# Side-chain swaps in an antibody Fv against the PLEKHM1 RUN domain

The target was the RUN domain of mouse Pleckstrin homology domain-containing family M member 1.

Target sequence: TSEDGDANTMCSALEAVFIHGLHAKHIRAEAGGKRKKHTHQKALPQPVFWPLLKAITHRHIVSDLEHLVFINTDVGRCRAWLRLALNDGLMECYLKLLLQEPARLCEYYQPTALLRDAEEAEFLLSFLQGLTSLSFELSYKSA

Starting Fv, numbered sequentially along each chain: VH: QITLKESGPTLVKPTQTLTLTCTVSGFSLTDYYVHWIRQPPGKALEWLGVIFLHGGTDYNAAFMSRLTITKDNSKNQVVLTMNNMDPVDTATYYCARTTIMRKDFEYWGQGTLVTVSS VL: DIQMTQSPSSLSASVGDRVTITCKASQDIRFLLAWYQQKPGKAPKLLIYDAYKLKTGVPDRFSGSGYGTDFTFTISSLQPEDIATYFCQQALEYPLTFGQGTKLEIK

Predicted complex (target, then binder):
Amino acid sequence: TSEDGDANTMCSALEAVFIHGLHAKHIRAEAGGKRKKHTHQKALPQPVFWPLLKAITHRHIVSDLEHLVFINTDVGRCRAWLRLALNDGLMECYLKLLLQEPARLCEYYQPTALLRDAEEAEFLLSFLQGLTSLSFELSYKSA
Amino acid sequence: QITLKESGPTLVKPTQTLTLTCTVSGFSLTDYYVHWIRQPPGKALEWLGVIFLHGGTDYNAAFMSRLTITKDNSKNQVVLTMNNMDPVDTATYYCARTTIMRKDFEYWGQGTLVTVSS
Amino acid sequence: DIQMTQSPSSLSASVGDRVTITCKASQDIRFLLAWYQQKPGKAPKLLIYDAYKLKTGVPDRFSGSGYGTDFTFTISSLQPEDIATYFCQQALEYPLTFGQGTKLEIK
Repeated sequence: TSEDGDANTMCSALEAVFIHGLHAKHIRAEAGGKRKKHTHQKALPQPVFWPLLKAITHRHIVSDLEHLVFINTDVGRCRAWLRLALNDGLMECYLKLLLQEPARLCEYYQPTALLRDAEEAEFLLSFLQGLTSLSFELSYKSA
Repeated sequence: QITLKESGPTLVKPTQTLTLTCTVSGFSLTDYYVHWIRQPPGKALEWLGVIFLHGGTDYNAAFMSRLTITKDNSKNQVVLTMNNMDPVDTATYYCARTTIMRKDFEYWGQGTLVTVSS
Repeated sequence: DIQMTQSPSSLSASVGDRVTITCKASQDIRFLLAWYQQKPGKAPKLLIYDAYKLKTGVPDRFSGSGYGTDFTFTISSLQPEDIATYFCQQALEYPLTFGQGTKLEIK
């Protein structure tokens, strides 16, 4: 539906936010990929920010996401996580938790990353607060 | 229609083990978390614990030495076991549902009063 | 553990009165605060989540506000069917914890 299309566009945009400015060491291909074949200048970044999300998420929720039957990559787990956070209306809350830990952001993100730009991060939080009236029912268990 | 219903004994003697079953309908235990919460007469609600999709649990530290929560996804059942019951454990016991990330309770069972006395 | 302190413990008011109940968390819980109504012999009913969001079907005379540690629950014009005990609950982290409750009576 058009609402599903808009929601999937939102998920893709949020994923792009988390990918933006990731250090090169976090843009490697997941399991089975070769480092020498990964050229960040010519390929779309792999969203390898699952460890970042795990750090702000309850350990048993993390375990549940890692046991999803049809999702066997950390990229897929990131996408499931984003969909769950939107479905449960908690995306803004989790983003605030992440932004309150600058040392962790420095570990994962270049200085020019959107999540390290105070003005852009504040705009993003304000935008997410504006979404509180919307309900999301995104499928998260399948790739 | 989403429902949860607690069942089990309503009278337990001190030192005995309480076993309560929460039977759920209208949703799958592979999609939602179930919690146990109790309320002593005239007192505040006390969260006891939660069972996660994979079968792991998190318990209130005050009860964890004598509390076990298990589930059977195929039977739509979540089971509370509490050892060494004492008269202070007299309470209405509820099961309640949350989604994976939320921790507020939209759906509750009707509750079952468990009296612990000689 | 996050301790939730609710006041007052009991309250008498007349139909049509504005009723205010407060809840204080021992540490920052942001907006992750729920309010429940419980009638005798019944399970709690969720009225408000995320501090201010009304659950579907809850009359708009109920409202909530607050952020961080201090929260307020308000009934703008008390109705006879609002006789109940009201609880707050922090929804940030396990163990989940509840206020002691406020018993609301008419007159």

However plausible, the structures and binding effects described here were predicted, not measured.

## Mutant 1

Heavy H54L and G56L changed CDR-H2, where His54 had hydrogen-bonded to target Asp64 through both side chain and backbone, and Gly56 had grazed target His60. The modelled interface deteriorated sharply. No reliable pose emerged, so lost polar bonding and crowding at the glycine were only possible explanations. The starting design remained the running best.

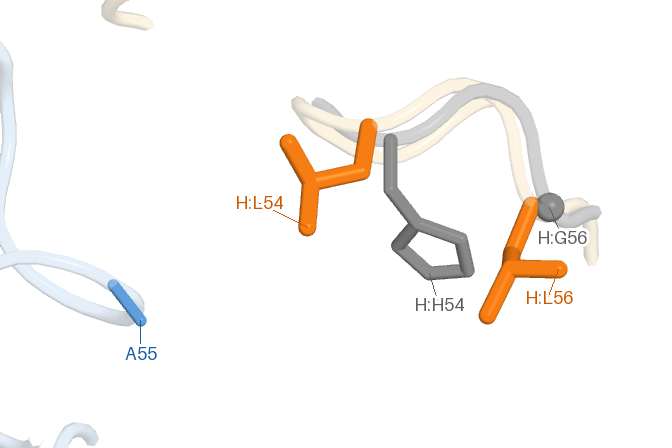
Heavy H54L and G56L near target Ala55, with the old binder laid onto the new pose (old side chains gray, new ones orange, target residues blue). Only one of the repeated predictions is pictured each time, with dashes for its possible hydrogen bonds; the text counts only contacts that most of the models share.

## Mutant 2

Heavy I100V was paired with light R30Q. Heavy Ile100 had packed against target Ile61, Leu84 and Tyr140, while light Arg30 had hydrogen-bonded to target Gln100 and sat close to target Lys96. The predicted effect was positive, and the pair became the running best.

The valine lost target Tyr140, while the glutamine bonded to the backbone of target Cys93 and lay against Lys96. Relief of repulsion between two positive charges was plausible, although this mutant alone could not apportion credit.

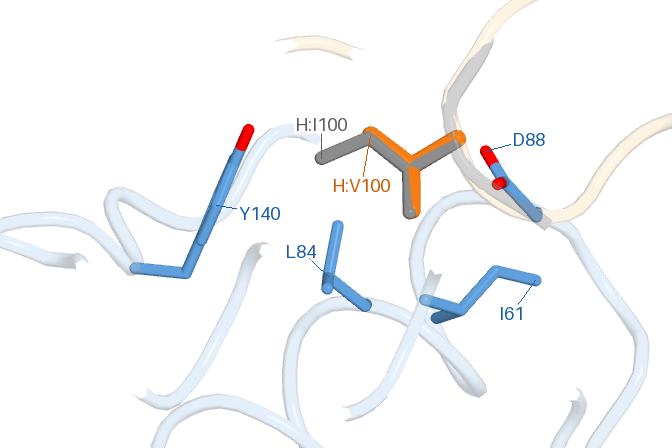
Heavy I100V among target Ile61, Leu84, Asp88 and Tyr140.

## Mutant 3

Heavy V100I restored the original residue where valine had touched target Ile61 and Leu84. The calculation was indifferent, and valine stayed. Isoleucine regained target Tyr140 without evident benefit, which pointed to light R30Q as the source of the preceding gain.

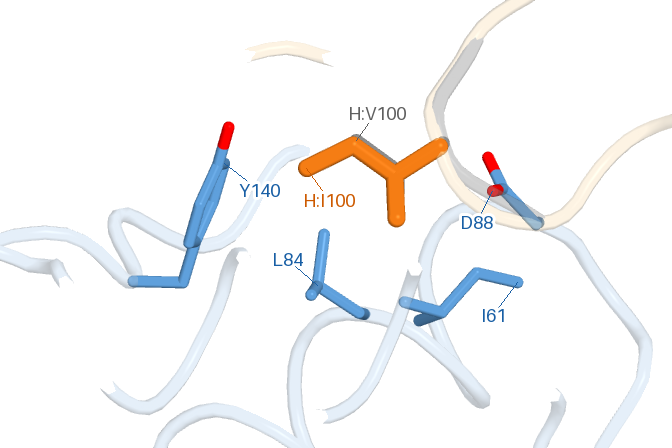
Heavy V100I with target Ile61, Leu84, Asp88 and Tyr140.

## Mutant 4

Heavy T99H replaced a CDR-H3 threonine that had hydrogen-bonded to target Asp88. The predicted effect was neutral, so the swap was not kept. Histidine rested against that aspartate, which now bonded to the backbone of heavy Val100, perhaps an even trade.

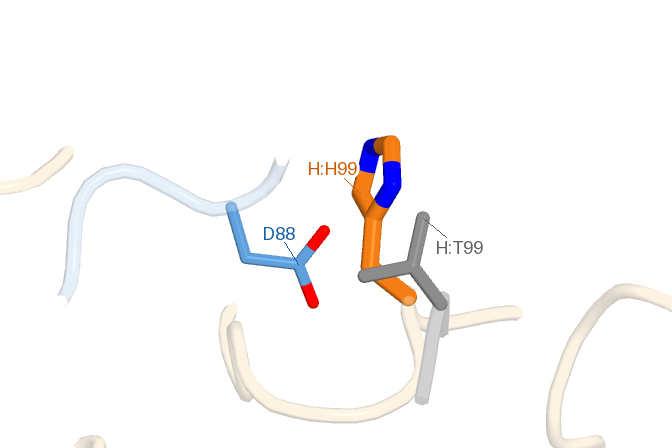
Heavy T99H beside target Asp88.

## Mutant 5

Heavy F52I removed a CDR-H2 ring that had lain against target His58, His60 and Ile61. The modelled interface improved slightly, and the swap joined the running best. Isoleucine contacted target His60 and Asp64, and heavy Asp58 gained a salt bridge to target Arg59. The smaller side chain may have let the loop settle differently, at the cost of a backbone bond from heavy Thr57 to target His60.

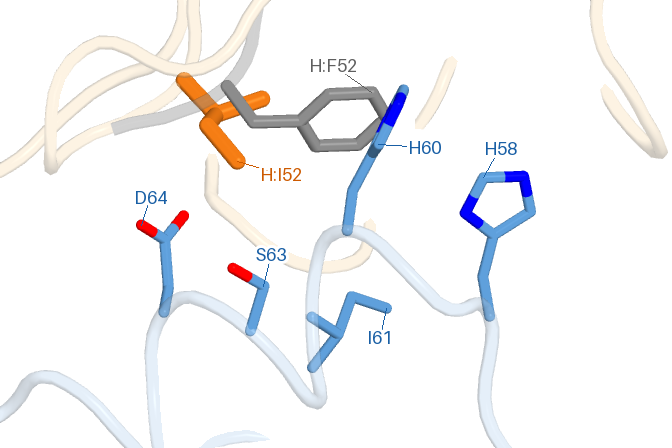
Heavy F52I among target His58, His60, Ile61, Ser63 and Asp64.

## Mutant 6

Heavy R102Q and K103T took two positive charges from CDR-H3. The arginine had bonded to the backbone of target Asp88 and contacted Leu90; the lysine had just brushed target His58. This mutant was expected to be a much weaker binder and was dropped.

Glutamine preserved the arginine's contacts and threonine made no stable ones, so contacts hardly explained the loss. Weaker attraction to target Asp88 or an altered loop shape might have.

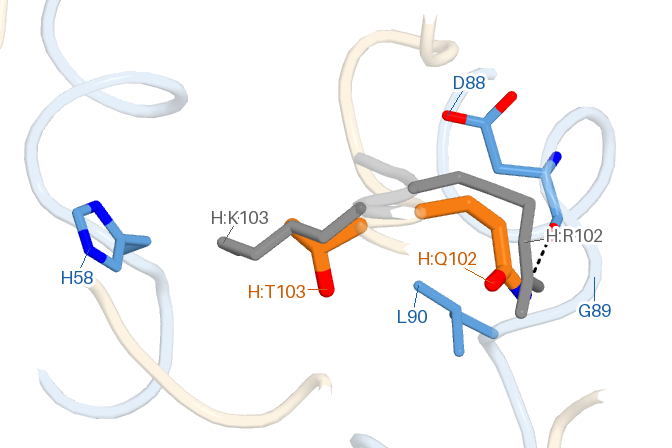
Heavy R102Q and K103T with target His58, Asp88, Gly89 and Leu90.

## Mutant 7

Heavy V100I came with light Q30I. The valine had touched target Ile61 and Leu84, while the glutamine by now only skimmed target Cys93 and Leu97. The modelled interface held level, and neither swap was retained. Heavy Ile100 reached target Tyr140 and light Ile30 met target Leu97, but this extra hydrophobic contact apparently counted for little.

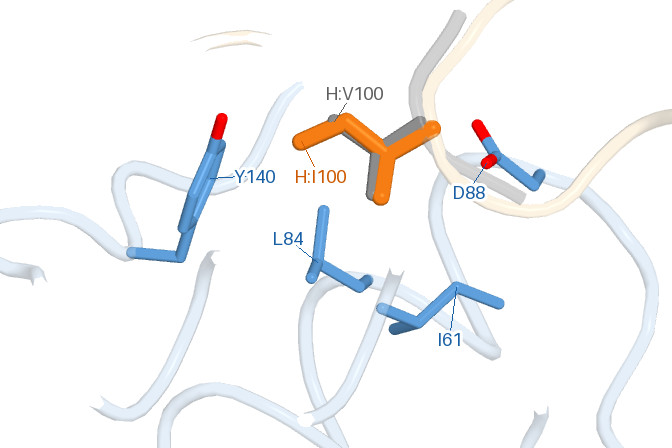
Heavy V100I shown with target Ile61, Leu84, Asp88 and Tyr140.

## Mutant 8

Heavy Y33E and L53P altered two hydrogen-bond partners of target Asp64: the tyrosine side chain, which also bonded to the backbone of target His60, and the leucine backbone. The calculation strongly disfavored the pair, and it was discarded. The pose was uncertain, but glutamate would have brought like charge toward the aspartate, and proline lacks the amide hydrogen needed to donate a backbone bond.

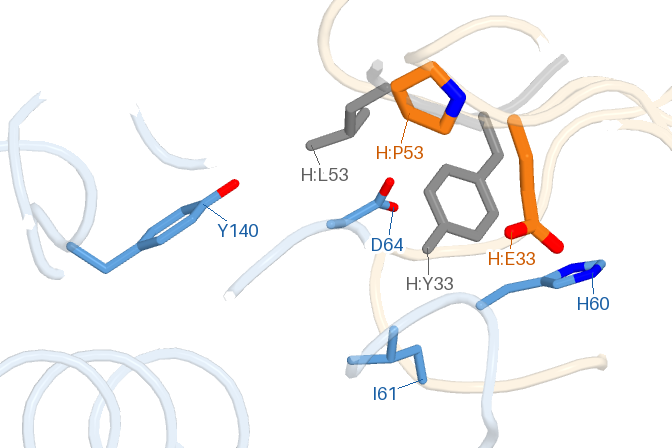
Heavy Y33E and L53P with target His60, Ile61, Asp64 and Tyr140.

## Mutant 9

Heavy D31W and T99H replaced, respectively, a salt bridge partner of target Lys141 and a hydrogen-bond partner of target Asp88. The predicted effect was strongly negative, leaving the running best in place. New contacts could not be assigned with confidence. Since T99H alone had been neutral in an earlier background, suspicion fell on exchanging a paired charge for a bulky indole.

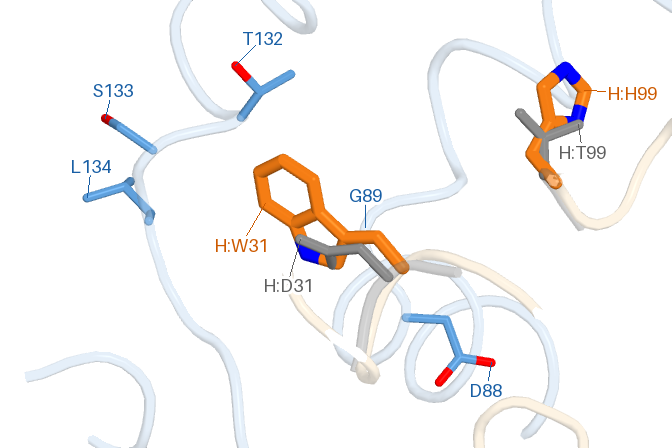
Heavy D31W and T99H with target Asp88, Gly89, Thr132, Ser133 and Leu134, the old binder superposed on the new pose.

## Mutant 10

Heavy V100I was combined with heavy K103P. The valine had sat against target Ile61 and Leu84, and the lysine had scarcely reached target His58. The modelled interface deteriorated, and both swaps were set aside.

Isoleucine again added target Tyr140, proline found no steady partner, and the salt bridge from heavy Asp58 to target Arg59 disappeared. With V100I previously neutral, proline was the likelier cause, through lost charge or a constrained backbone.

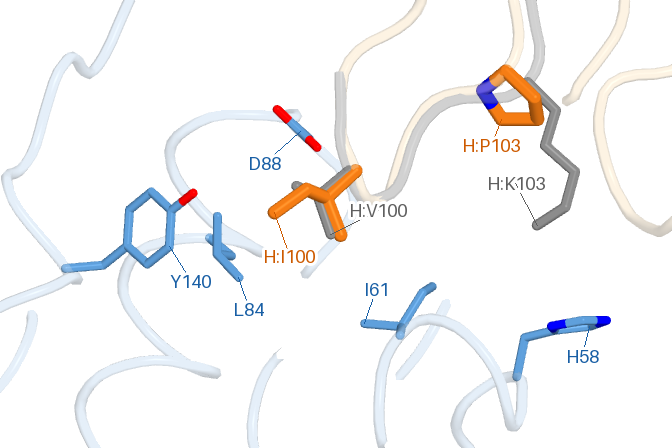
Heavy V100I and K103P among target His58, Ile61, Leu84, Asp88 and Tyr140.

## Mutant 11

Heavy Y33S accompanied heavy T99H. The tyrosine had hydrogen-bonded to target His60 and Asp64, and the threonine to target Asp88. A far weaker binder was expected, and the mutant went no further. There was no dependable pose to inspect, but serine was probably too short to reproduce the tyrosine's bonding and packing.

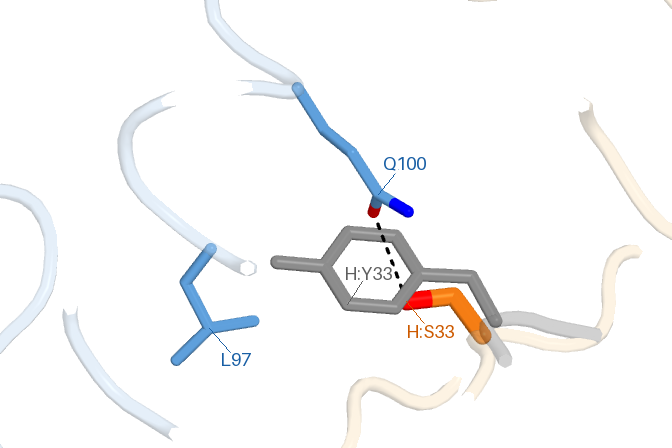
Heavy Y33S with target Leu97 and Gln100, the old binder overlaid on the new pose.

## Mutant 12

Heavy L53I and light Q30F were made together. The leucine had held target Asp64 through packing and a backbone bond; the glutamine had lightly touched target Cys93 and Leu97. The pair was disfavored by the calculation and not carried forward.

Isoleucine kept the leucine's contacts and phenylalanine lay against target Leu97 and Gln100. Those contacts offered no explanation, and neither swap could be singled out.

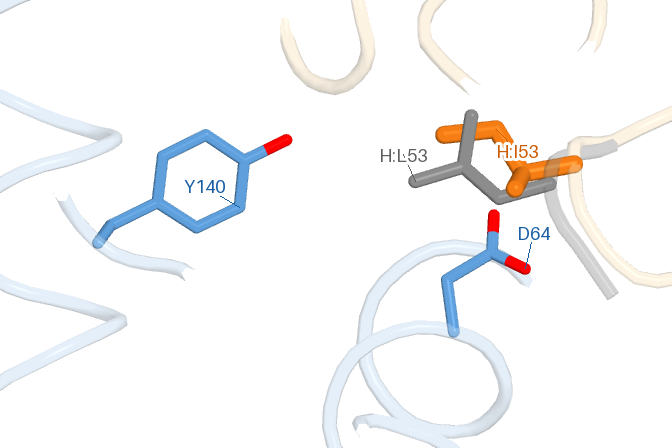
Heavy L53I beside target Asp64 and Tyr140.

## Mutant 13

Heavy T99R was coupled with light Q30I. The threonine had hydrogen-bonded to target Asp88, while the glutamine had made only glancing contact with target Cys93 and Leu97. This mutant was expected to be a stronger binder, and both swaps entered the running best.

Arginine formed a salt bridge with target Asp88, which also gained a bond from the heavy Val100 backbone, and isoleucine packed against target Leu97. Because Q30I had belonged to a neutral pair in mutant 7, charge complementarity seemed the likelier reason, though T99R was not tested alone.

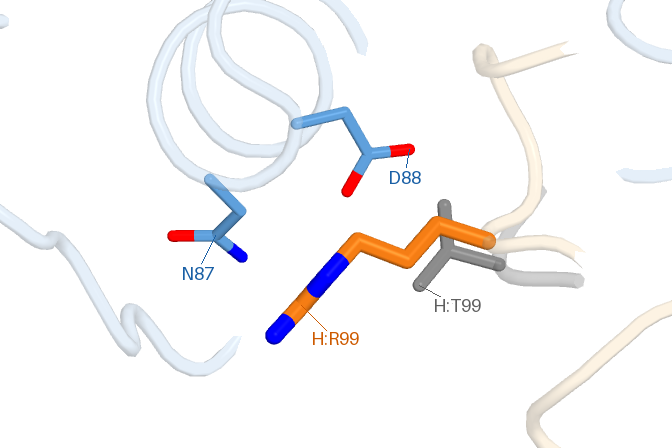
Heavy T99R beside target Asn87 and Asp88.

## Mutant 14

Light Y52Q replaced a CDR-L2 tyrosine that had only grazed target Thr132. The predicted effect was negligible, and tyrosine stayed. Glutamine made no lasting target contact, consistent with a peripheral position that contributed little.

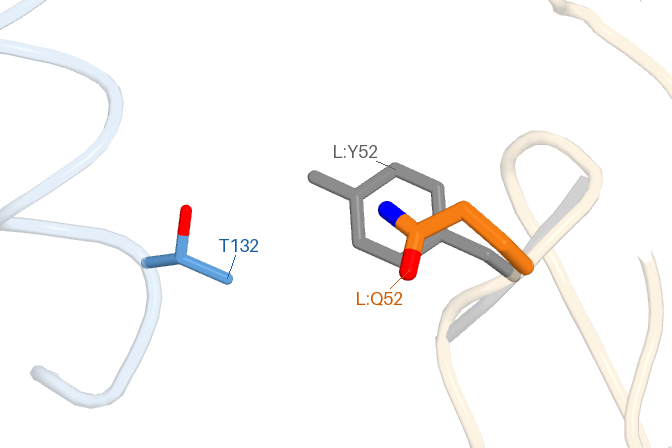
Light Y52Q near target Thr132.

## Mutant 15

Heavy H54S and R99K changed a histidine that had contacted target Ser63, Asp64 and His67, and the arginine paired with target Asp88. The calculation neither favored nor disfavored them, so the running best stood.

Serine bonded to target Asp64 through side chain and backbone, while lysine lay against target Asp88 without a salt bridge. A small polar group and a nearby positive charge may have sufficed.

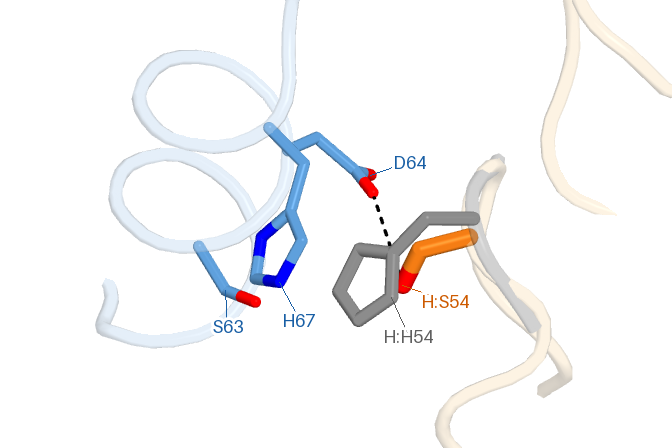
Heavy H54S with target Ser63, Asp64 and His67.

## Mutant 16

Heavy R102G and light F31K replaced an arginine lying against target Asp88 and Leu90 and a phenylalanine against target Cys93 and Lys96. The predicted effect was negative, and neither was kept.

Glycine made a backbone bond to target Asp88 but offered no packing, and lysine merely brushed target Glu92 and Cys93. Lost packing at either site, or less positive charge in CDR-H3, could have been responsible.

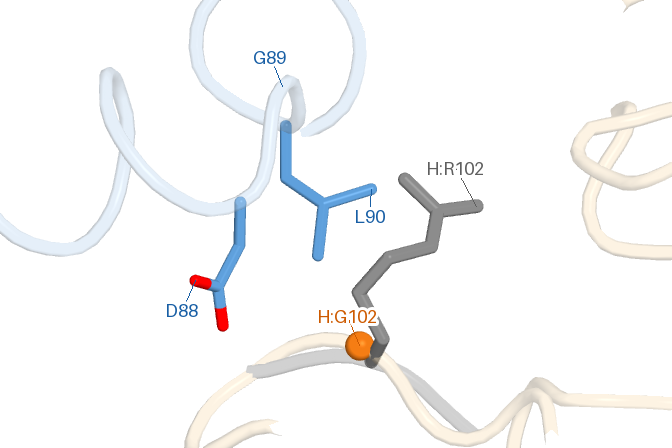
Heavy R102G with target Asp88, Gly89 and Leu90.

## Mutant 17

Heavy R99N and R102V removed both arginines around target Asp88, the first salt-bridged to its side chain and the second bonded to its backbone. The modelled interface deteriorated severely, and the running best was unchanged. No trustworthy pose remained, but stripping positive charge from around the aspartate was a reasonable explanation.

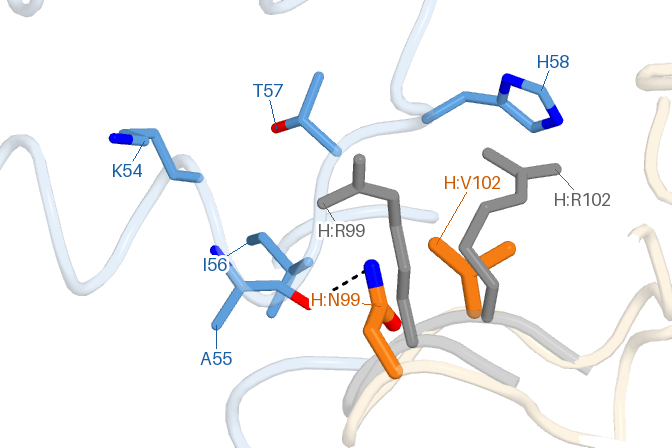
Heavy R99N and R102V with target Lys54, Ala55, Ile56, Thr57 and His58, the old binder laid onto the new pose.

## Mutant 18

Heavy T30R came with heavy R99W. The threonine's backbone had bonded to target Lys141, and the arginine had salt-bridged to target Asp88. The mutant was expected to bind more weakly and was left behind.

Heavy Arg30 kept the backbone bond, while tryptophan covered target Asn87 and Asp88 without pairing the charge. Either that loss or a new positive charge near target Lys141 may have hurt.

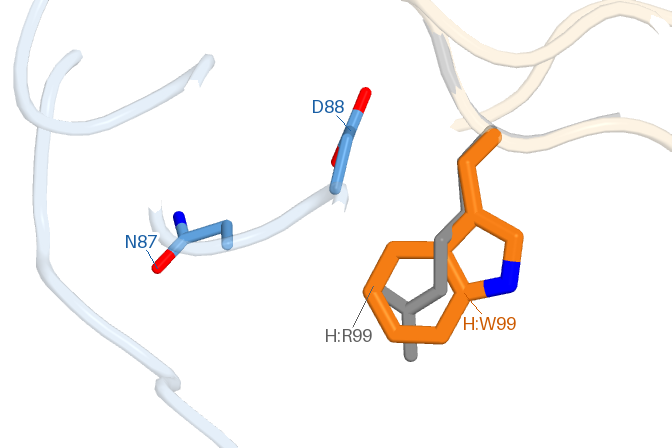
Heavy R99W beside target Asn87 and Asp88.

## Mutant 19

Heavy H54N was joined by light K53Y. The histidine had engaged target Ser63, Asp64 and His67, and the lysine had rested on target Thr132. The modelled interface fared about the same, and neither swap was adopted. Asparagine hydrogen-bonded to target Ser63 and Asp64 and tyrosine still touched target Thr132, so each seemed an adequate substitute.

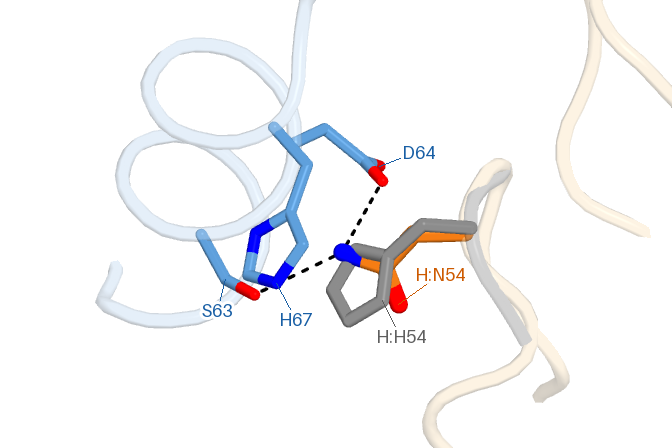
Heavy H54N with target Ser63, Asp64 and His67.

## The overall best and what the predictions favored

The overall best was mutant 13, carrying heavy F52I, T99R and I100V, plus light R30I, reached by way of glutamine. Its interface was confidently modelled, and it was expected to be a much stronger binder than the starting Fv.

Final sequence: VH: QITLKESGPTLVKPTQTLTLTCTVSGFSLTDYYVHWIRQPPGKALEWLGVIILHGGTDYNAAFMSRLTITKDNSKNQVVLTMNNMDPVDTATYYCARTRVMRKDFEYWGQGTLVTVSS VL: DIQMTQSPSSLSASVGDRVTITCKASQDIIFLLAWYQQKPGKAPKLLIYDAYKLKTGVPDRFSGSGYGTDFTFTISSLQPEDIATYFCQQALEYPLTFGQGTKLEIK

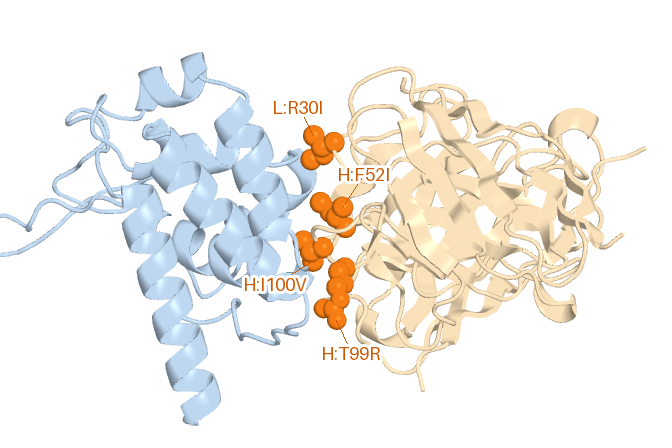
The final complex, with the target pale blue, the binder pale orange and side chains that differ from the start as orange spheres.

The predictions favored a binder organized around two target aspartates. At target Asp88, they preferred a positively charged CDR-H3, with arginine or perhaps lysine at heavy 99, and heavy Arg102 and Lys103 retained. Valine or isoleucine at heavy 100 covered target Ile61 and Leu84 about equally well. Heavy Met101 lay in the adjoining hydrophobic patch around target Trp81, although it was never varied.

At target Asp64, the favored partners were hydrogen-bond donors: heavy Tyr33, the backbone of heavy Leu53, and a polar residue at heavy 54, whether histidine, serine or asparagine. Isoleucine was slightly preferred to phenylalanine at heavy 52. On the flanks, heavy Asp31 and Asp58 paired with target Lys141 and Arg59. Near target Lys96, light 30 did better as glutamine or isoleucine than as arginine, with light Phe31 packing alongside, while light 52 and 53 tolerated the swaps tried.

The warnings all came from paired swaps, so individual blame remained tentative. The predictions argued against removing heavy Tyr33 or Asp31, draining positive charge from CDR-H3, placing proline at heavy 53 or 103, and putting leucines at heavy 54 and 56. Extra hydrophobic contact alone brought no dependable predicted gain.